Side-chain requirements of a minibinder for a bacterial ACT domain

The target was an ACT domain-containing protein from a Saprospiraceae bacterium, possibly represented here by a single domain. Its site comprised an exposed strand edge, a neighbouring helical patch and several loops. All structures and binding effects described here were computed, and none was measured.

Target sequence: MDKKIRLHQLNFPIGITQLPLTEPIPHWVFDSPFFQLVRTPDECSVVCAMEYFPDKLIVEPRWKGFYVEGPLDFSLTGILHQITSPLAKAAIPIFAISTFLTDYVLVREMDWGRAIEALGQAGMEVLD

Starting 64-residue minibinder: MRSFSFDRIEPYERRFRGGKTLTLDLYYDKNNRVVAITVLGKNLSDYSDELYDLVNAYFDRDFN

Modelled complex:
């Protein structure tokens, strides 16, 4: 019997944008229940819950995300690949975030239905 | 897939006023500079000023 990768949905849409390198990270990011900030000499970018972006900042597209259920029998380097391969075959753009505990994968909100279908056909289970 | 290059992720637990703890995932490059930070937590808005100071201190330390 094949093992299934179990994926949990984030309960909020996500925005992704770049920020000016010359300024501190703006306060509104830190109100979000989830964020990733990248700050290198070449780039400053933010991923956070969409509702916290200032109204005047137009951020498109909206993203929806899921993450891999905790460390199960998948002790493997290939879990992210197993998730992203069927999405790539369906021509669905993704944004991936690896954290210490798990992997997050974001797809555009407009692609959500197709993404769920592709993952299900590949044997993965997307939970509420 | 990845939006940036990093060498390793280290979790850092921070205790905030009121006794709540959060884990910051700190992303280090090969020169041990912090190049990204990821945070997940309930009710982060209660601690946004402290997070603002902490996160910007990590980036300012390595950016300057």

The binder's third strand paired with the target's backbone between P33 and R39. Its helix lay against target P24 to F35, while its first two strands met target S98 to F100. Every mutant was made from, and compared with, the best design so far.

The first mutant, L40H, replaced a third-strand leucine that rested on target F34 and Y104. The modelled interface improved, and this became the best design so far. Histidine kept those contacts, reached target Y67 and hydrogen-bonded to Y104, suggesting that a compact polar ring suited this aromatic patch.

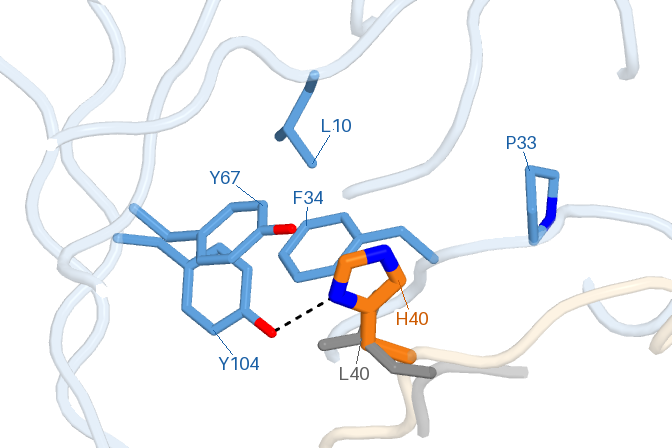
L40H, with the old side chain gray, the new one orange and target F34, Y67 and Y104 blue. Dashes in these pictures mark polar contacts in a single prediction; the text follows the consensus of the predictions, so the two can differ.

The next mutant combined A36T, I37N, N56V and F59Q. Binder strand residues A36 and I37 had met target V38 and L37, while on the helix N56 bonded to the target's I25 backbone and F59 covered I25, L37 and R39. The combination was computed to be highly unfavorable. No reliable pose emerged, leaving the cause unresolved.

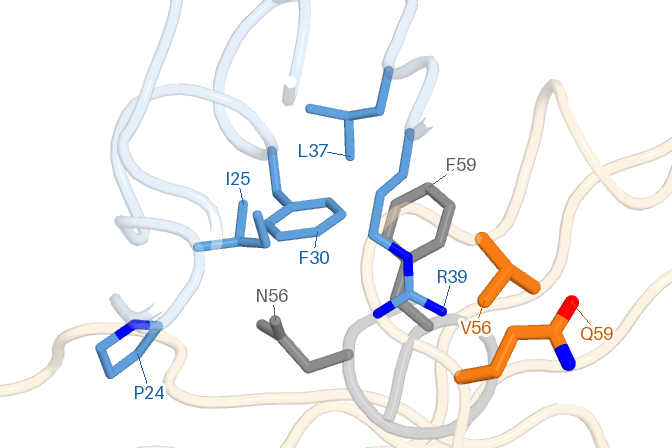
F59Q and N56V near target P24, I25, L37 and R39.

P11Q, Y27H, Y52F and N56Y altered binder residues touching, respectively, target F100, the S98 backbone, P26/H27/F30 and P24/I25. The modelled interface deteriorated. Packing largely persisted, but binder positions 27 and 56 lost their hydrogen bonds to the target backbone, a plausible cost.

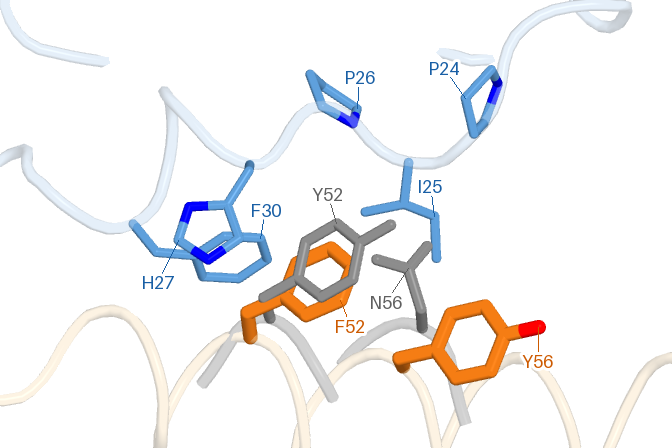
Y52F and N56Y beside target I25, H27 and F30.

H40Q, Y52F, N56Q and Y58L changed the histidine bonded to target Y104, the helix residues over target P24 to F30, and a tyrosine without steady contact. The modelled interface was about as good as before. Binder Q40 retained only target F34, and Q56 lost the I25 bond. New packing on target Q36, S98 and F34 may have compensated, but the mutations were not kept.

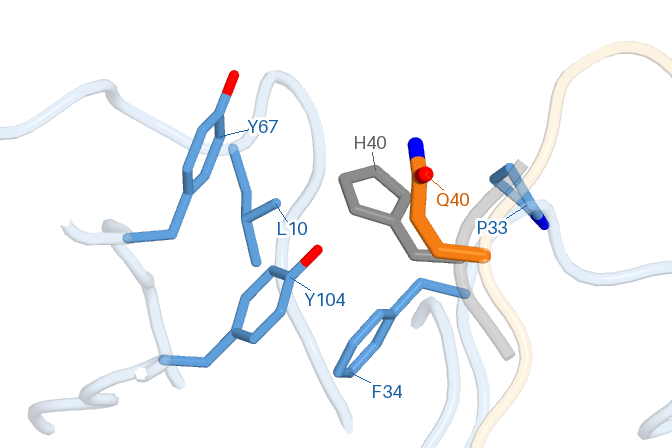
H40Q among target F34, Y67 and Y104.

R2N replaced a binder loop arginine lying against target E43. Its computed effect was neutral. Asparagine only grazed target A96, so the arginine's contact appeared dispensable.

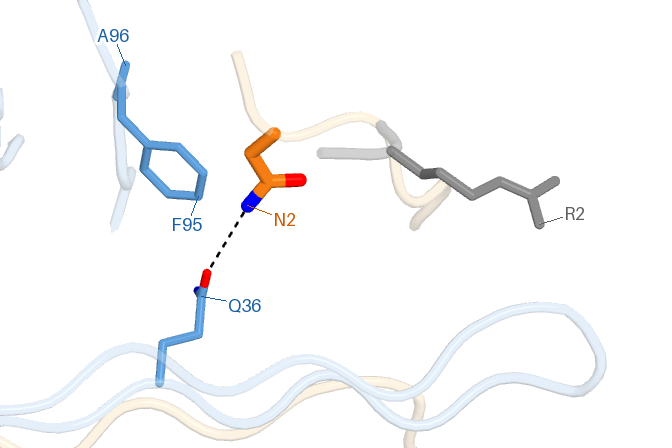
R2N near target F95 and A96, with the old binder superposed on the new pose.

H40W enlarged the ring that met target F34, Y67 and Y104. This was computed to be unfavorable. Tryptophan touched only F34, perhaps because it was too bulky to settle against the tyrosines.

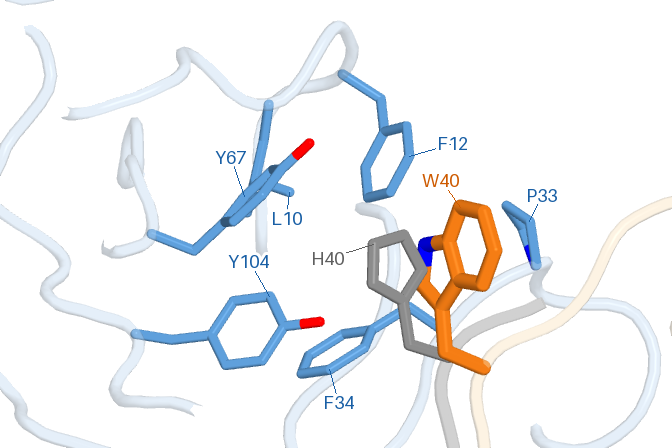
H40W beside target F34, Y67 and Y104.

In the binder's first strand, I9W replaced an isoleucine packed against target T99 and F100. The modelled interface deteriorated sharply. Tryptophan kept both contacts and added target S98, so the contacts did not explain the result, although crowding was possible.

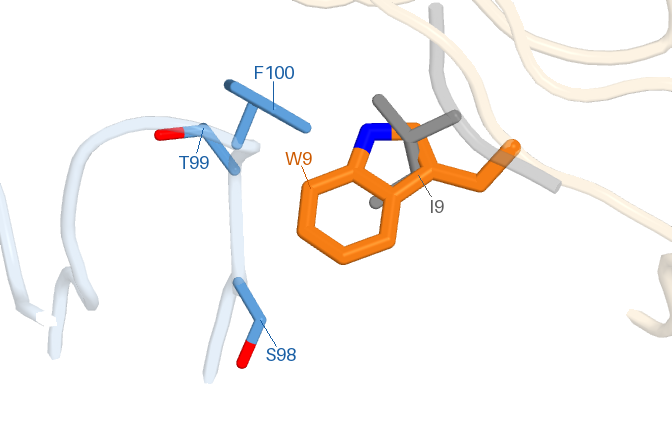
I9W against target S98, T99 and F100.

Nearby, P11A removed a proline resting on target F100. The modelled interface changed little. Alanine still touched F100, implying that a small side chain sufficed.

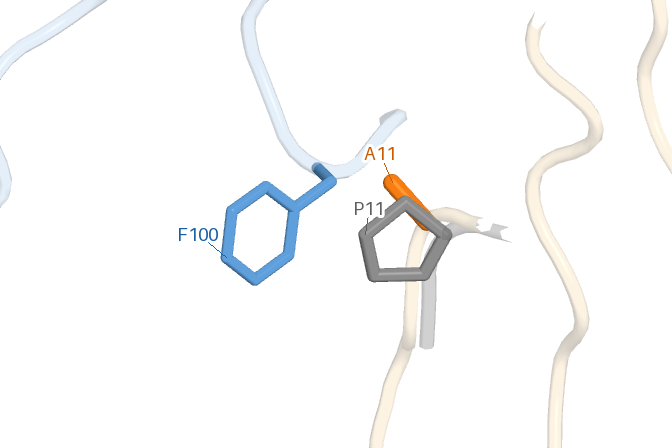
P11A beside target F100.

I37V shortened a binder strand residue whose backbone paired with target L37. The mutation was computed to be neutral. The pairing survived, as expected of a main-chain interaction and another strand-favoring residue.

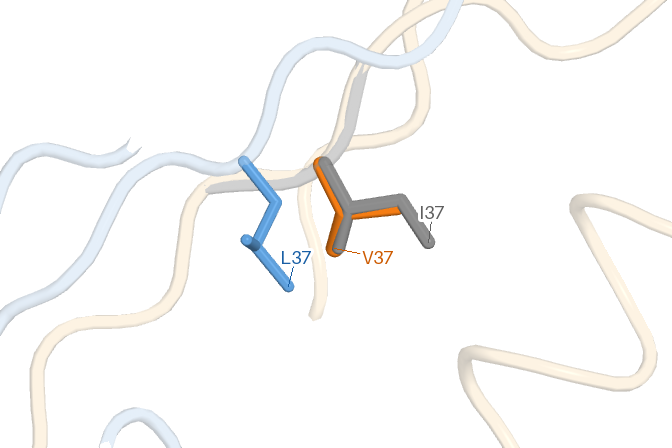
I37V opposite target L37.

R2G, I9A, T38I and Y52R came together. Binder R2 had touched target E43, I9 had met T99 and F100, T38 had hydrogen-bonded to Q36, and Y52 had covered P26, H27 and F30. The set was computed to be strongly unfavorable. Binder G2 and A9 made no steady contact, and I38 gained packing on target I97 but could not bond to Q36. Binder R52 bonded to target H27, while N56 lost its bond to I25. These losses probably outweighed the gains.

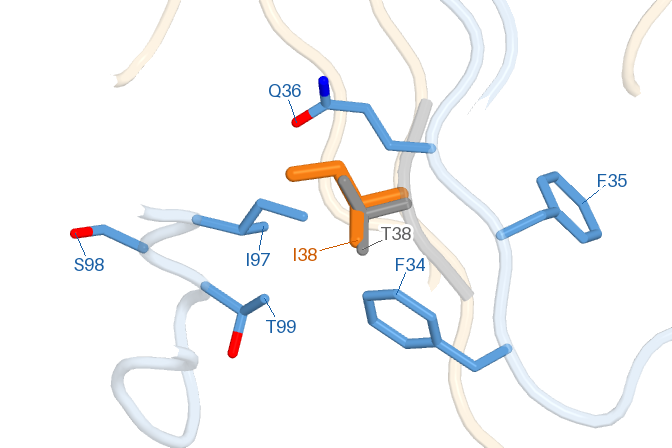
T38I near target Q36, I97 and T99.

Y27M, R33Y, S48D and F59Q replaced the binder's hydrogen-bonding partners for target S98 and D31, a loop arginine without steady contact, and the phenylalanine over target I25, L37 and R39. The modelled interface deteriorated greatly. Both bonds vanished, binder Y33 made no steady contact, Q59 kept only target R39, and H40 left target Y104. Placing aspartate near target D31 may also have introduced repulsion.

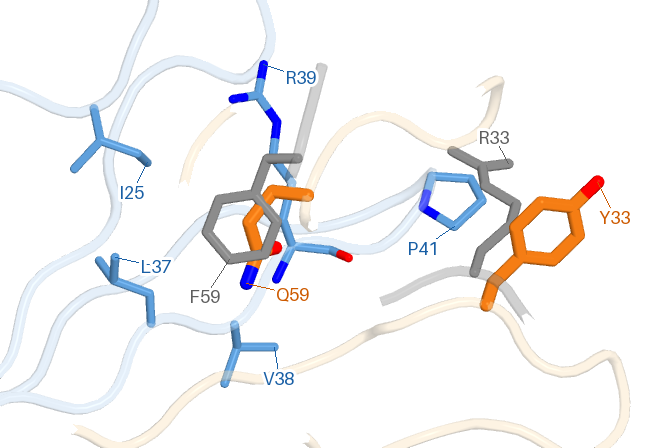
F59Q and R33Y near target I25, L37, R39 and P41.

In V39F, G41Y, D49H and D60E, binder V39 and G41 had paired with the backbone of target F35 and P33, D49 had bonded to target H27, and D60 had no steady partner. This mutant was computed to be unfavorable. Backbone pairing held, but the H27 bond was lost and binder L44 and S45 withdrew from target D31 to P33, possibly displaced by the larger rings.

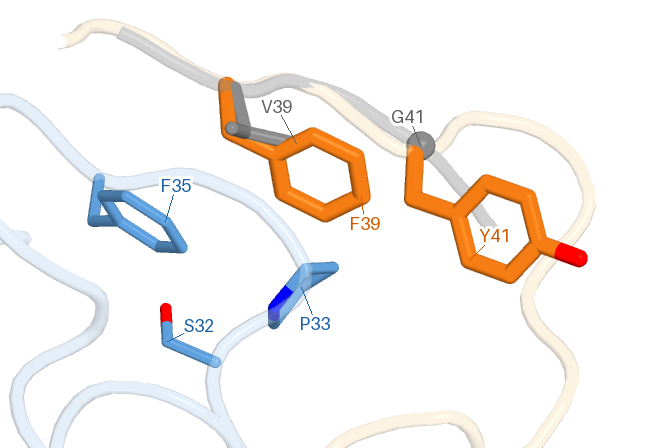
V39F and G41Y beside target S32, P33 and F35.

R2P, D25N, S48K and Y58L followed. Binder R2 had touched target E43, D25 had bonded to the F100 backbone, S48 had met F30 and bonded to D31, and Y58 had no steady contact. The modelled interface improved, and all four mutations entered the best design so far. Binder K48 formed a salt bridge with target D31 and packed on H27 and F30, while N25 kept the F100 bond and touched T99. Binder P2 and L58 made little or no contact. Charge complementarity was a likely contributor, although S48K was never tested alone.

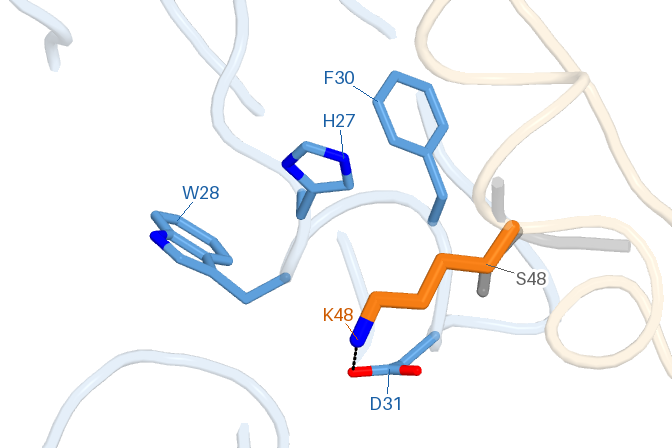
S48K among target H27, F30 and D31.

Y27T, I37Y, V55F and F59Y changed binder residues contacting, respectively, target S98, L37, F30 and I25/L37/R39. The combination proved unfavorable in the model. Binder Y37 and F55 added packing, but T27 lost target S98, and Y59 traded I25 and L37 for T40. The extra bulk apparently did not make up for those losses.

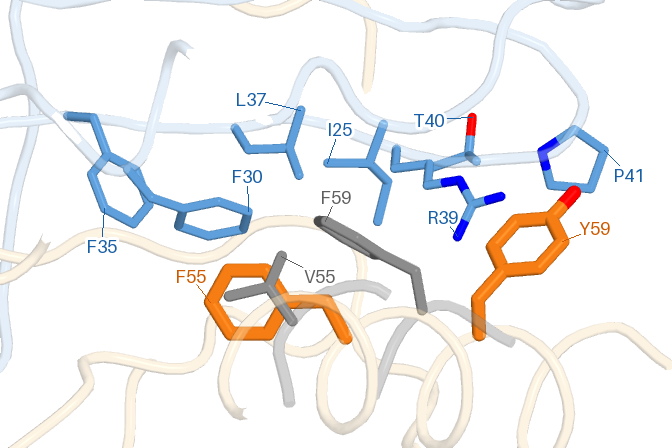
V55F and F59Y near target I25, F30, F35, R39 and T40.

V34S, I37F, S45D and Y52H altered a binder loop valine grazing target R39, the strand partner of L37, a serine touching D31 and the tyrosine over P26, H27 and F30. The modelled interface deteriorated. Binder H52 bonded to target I25 and H27, and F37 stayed paired, but S34 and D45 had no steady contact and K48 packed less extensively. An acid near target D31 may again have been costly.

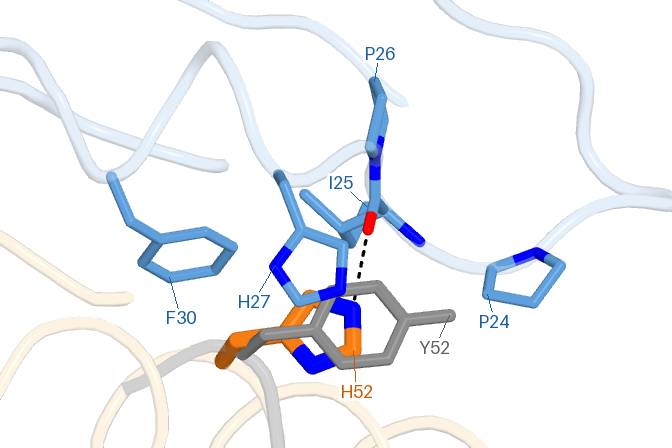
Y52H beside target I25, P26, H27 and F30.

R33W, A36V, V39M and L51F replaced an unengaged binder arginine and residues packed on target V38, F35 and F30. They were computed to be very unfavorable. Those contacts remained, and binder W33 reached target P41, but I9 lost target S98 and T99, and N25 lost T99. Larger side chains may have shifted the binder away from that loop.

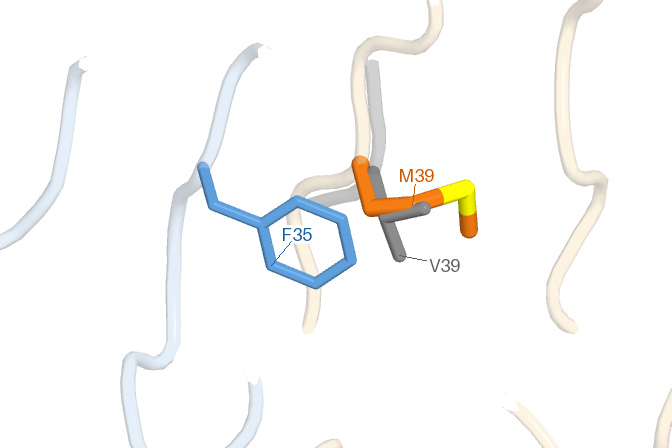
V39M against target F35.

Near the binder's C terminus, F63R replaced a residue with no steady contact. The modelled interface was essentially unchanged. Arginine bonded to the target's R39 backbone, but such a peripheral bond may gain little over bonding to water.

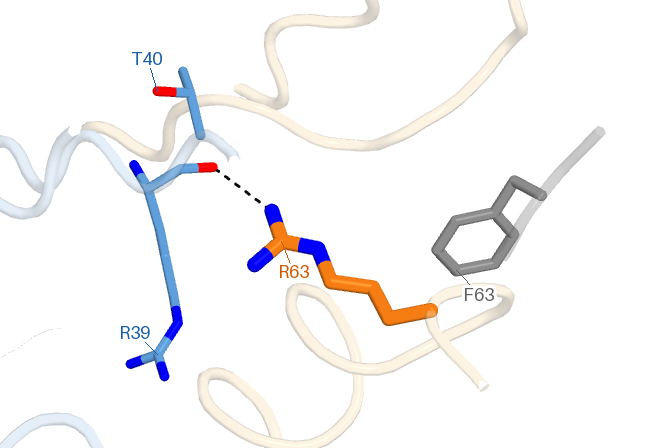
F63R near target R39 and T40, with the old binder superposed on the new pose.

P2V, S3R, H40L and L51W changed two barely engaged binder loop residues, the histidine bonded to target Y104 and the leucine on target F30. The mutant was computed to be unfavorable. Binder V2 gained target V38 and F95, R3 grazed E43, and W51 added F35. However, L40 lost target Y67 and the Y104 bond, a likely cost given the earlier single mutation.

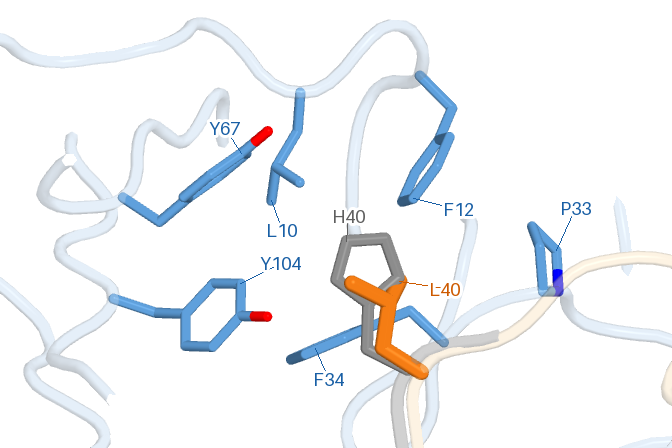
H40L among target F34, Y67 and Y104.

The best design overall carried R2P, D25N, L40H, S48K and Y58L. Its modelled interface was confidently predicted and greatly improved over the starting one.

Final sequence: MPSFSFDRIEPYERRFRGGKTLTLNLYYDKNNRVVAITVHGKNLSDYKDELYDLVNALFDRDFN

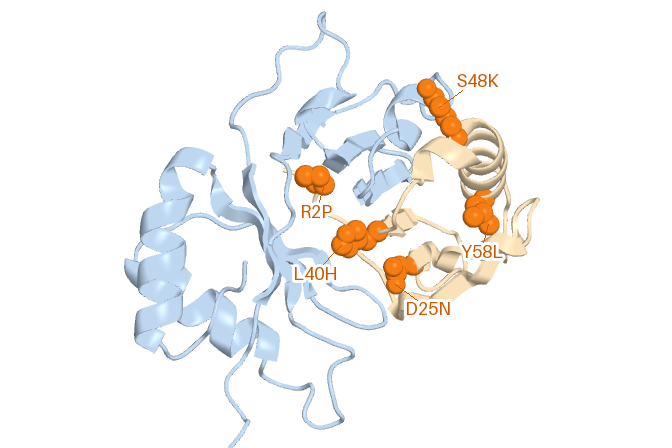
The final complex, with the target pale blue, the binder pale orange and the mutated side chains as orange spheres.

Taken together, the predictions favored a binder strand paired with target P33 to R39, with histidine at binder position 40 against target F34, Y67 and Y104. Leucine and tryptophan did less well there, although glutamine was tolerated alongside other mutations. At the target's S98 to F100 segment, the models preferred isoleucine over tryptophan at binder position 9 and accepted proline or alanine at 11.

On evidence from combined mutations, they also favored lysine at binder position 48 facing target D31, hydrogen-bonding Y27 and T38, and a hydrophobic helix face, including L51, Y52, V55 and F59, over target I25, F30 and L37. Acids near target D31 and bulkier residues along the paired strand accompanied poorer predictions and would be best avoided, while single changes at binder positions 2 and 63 offered no computed gain.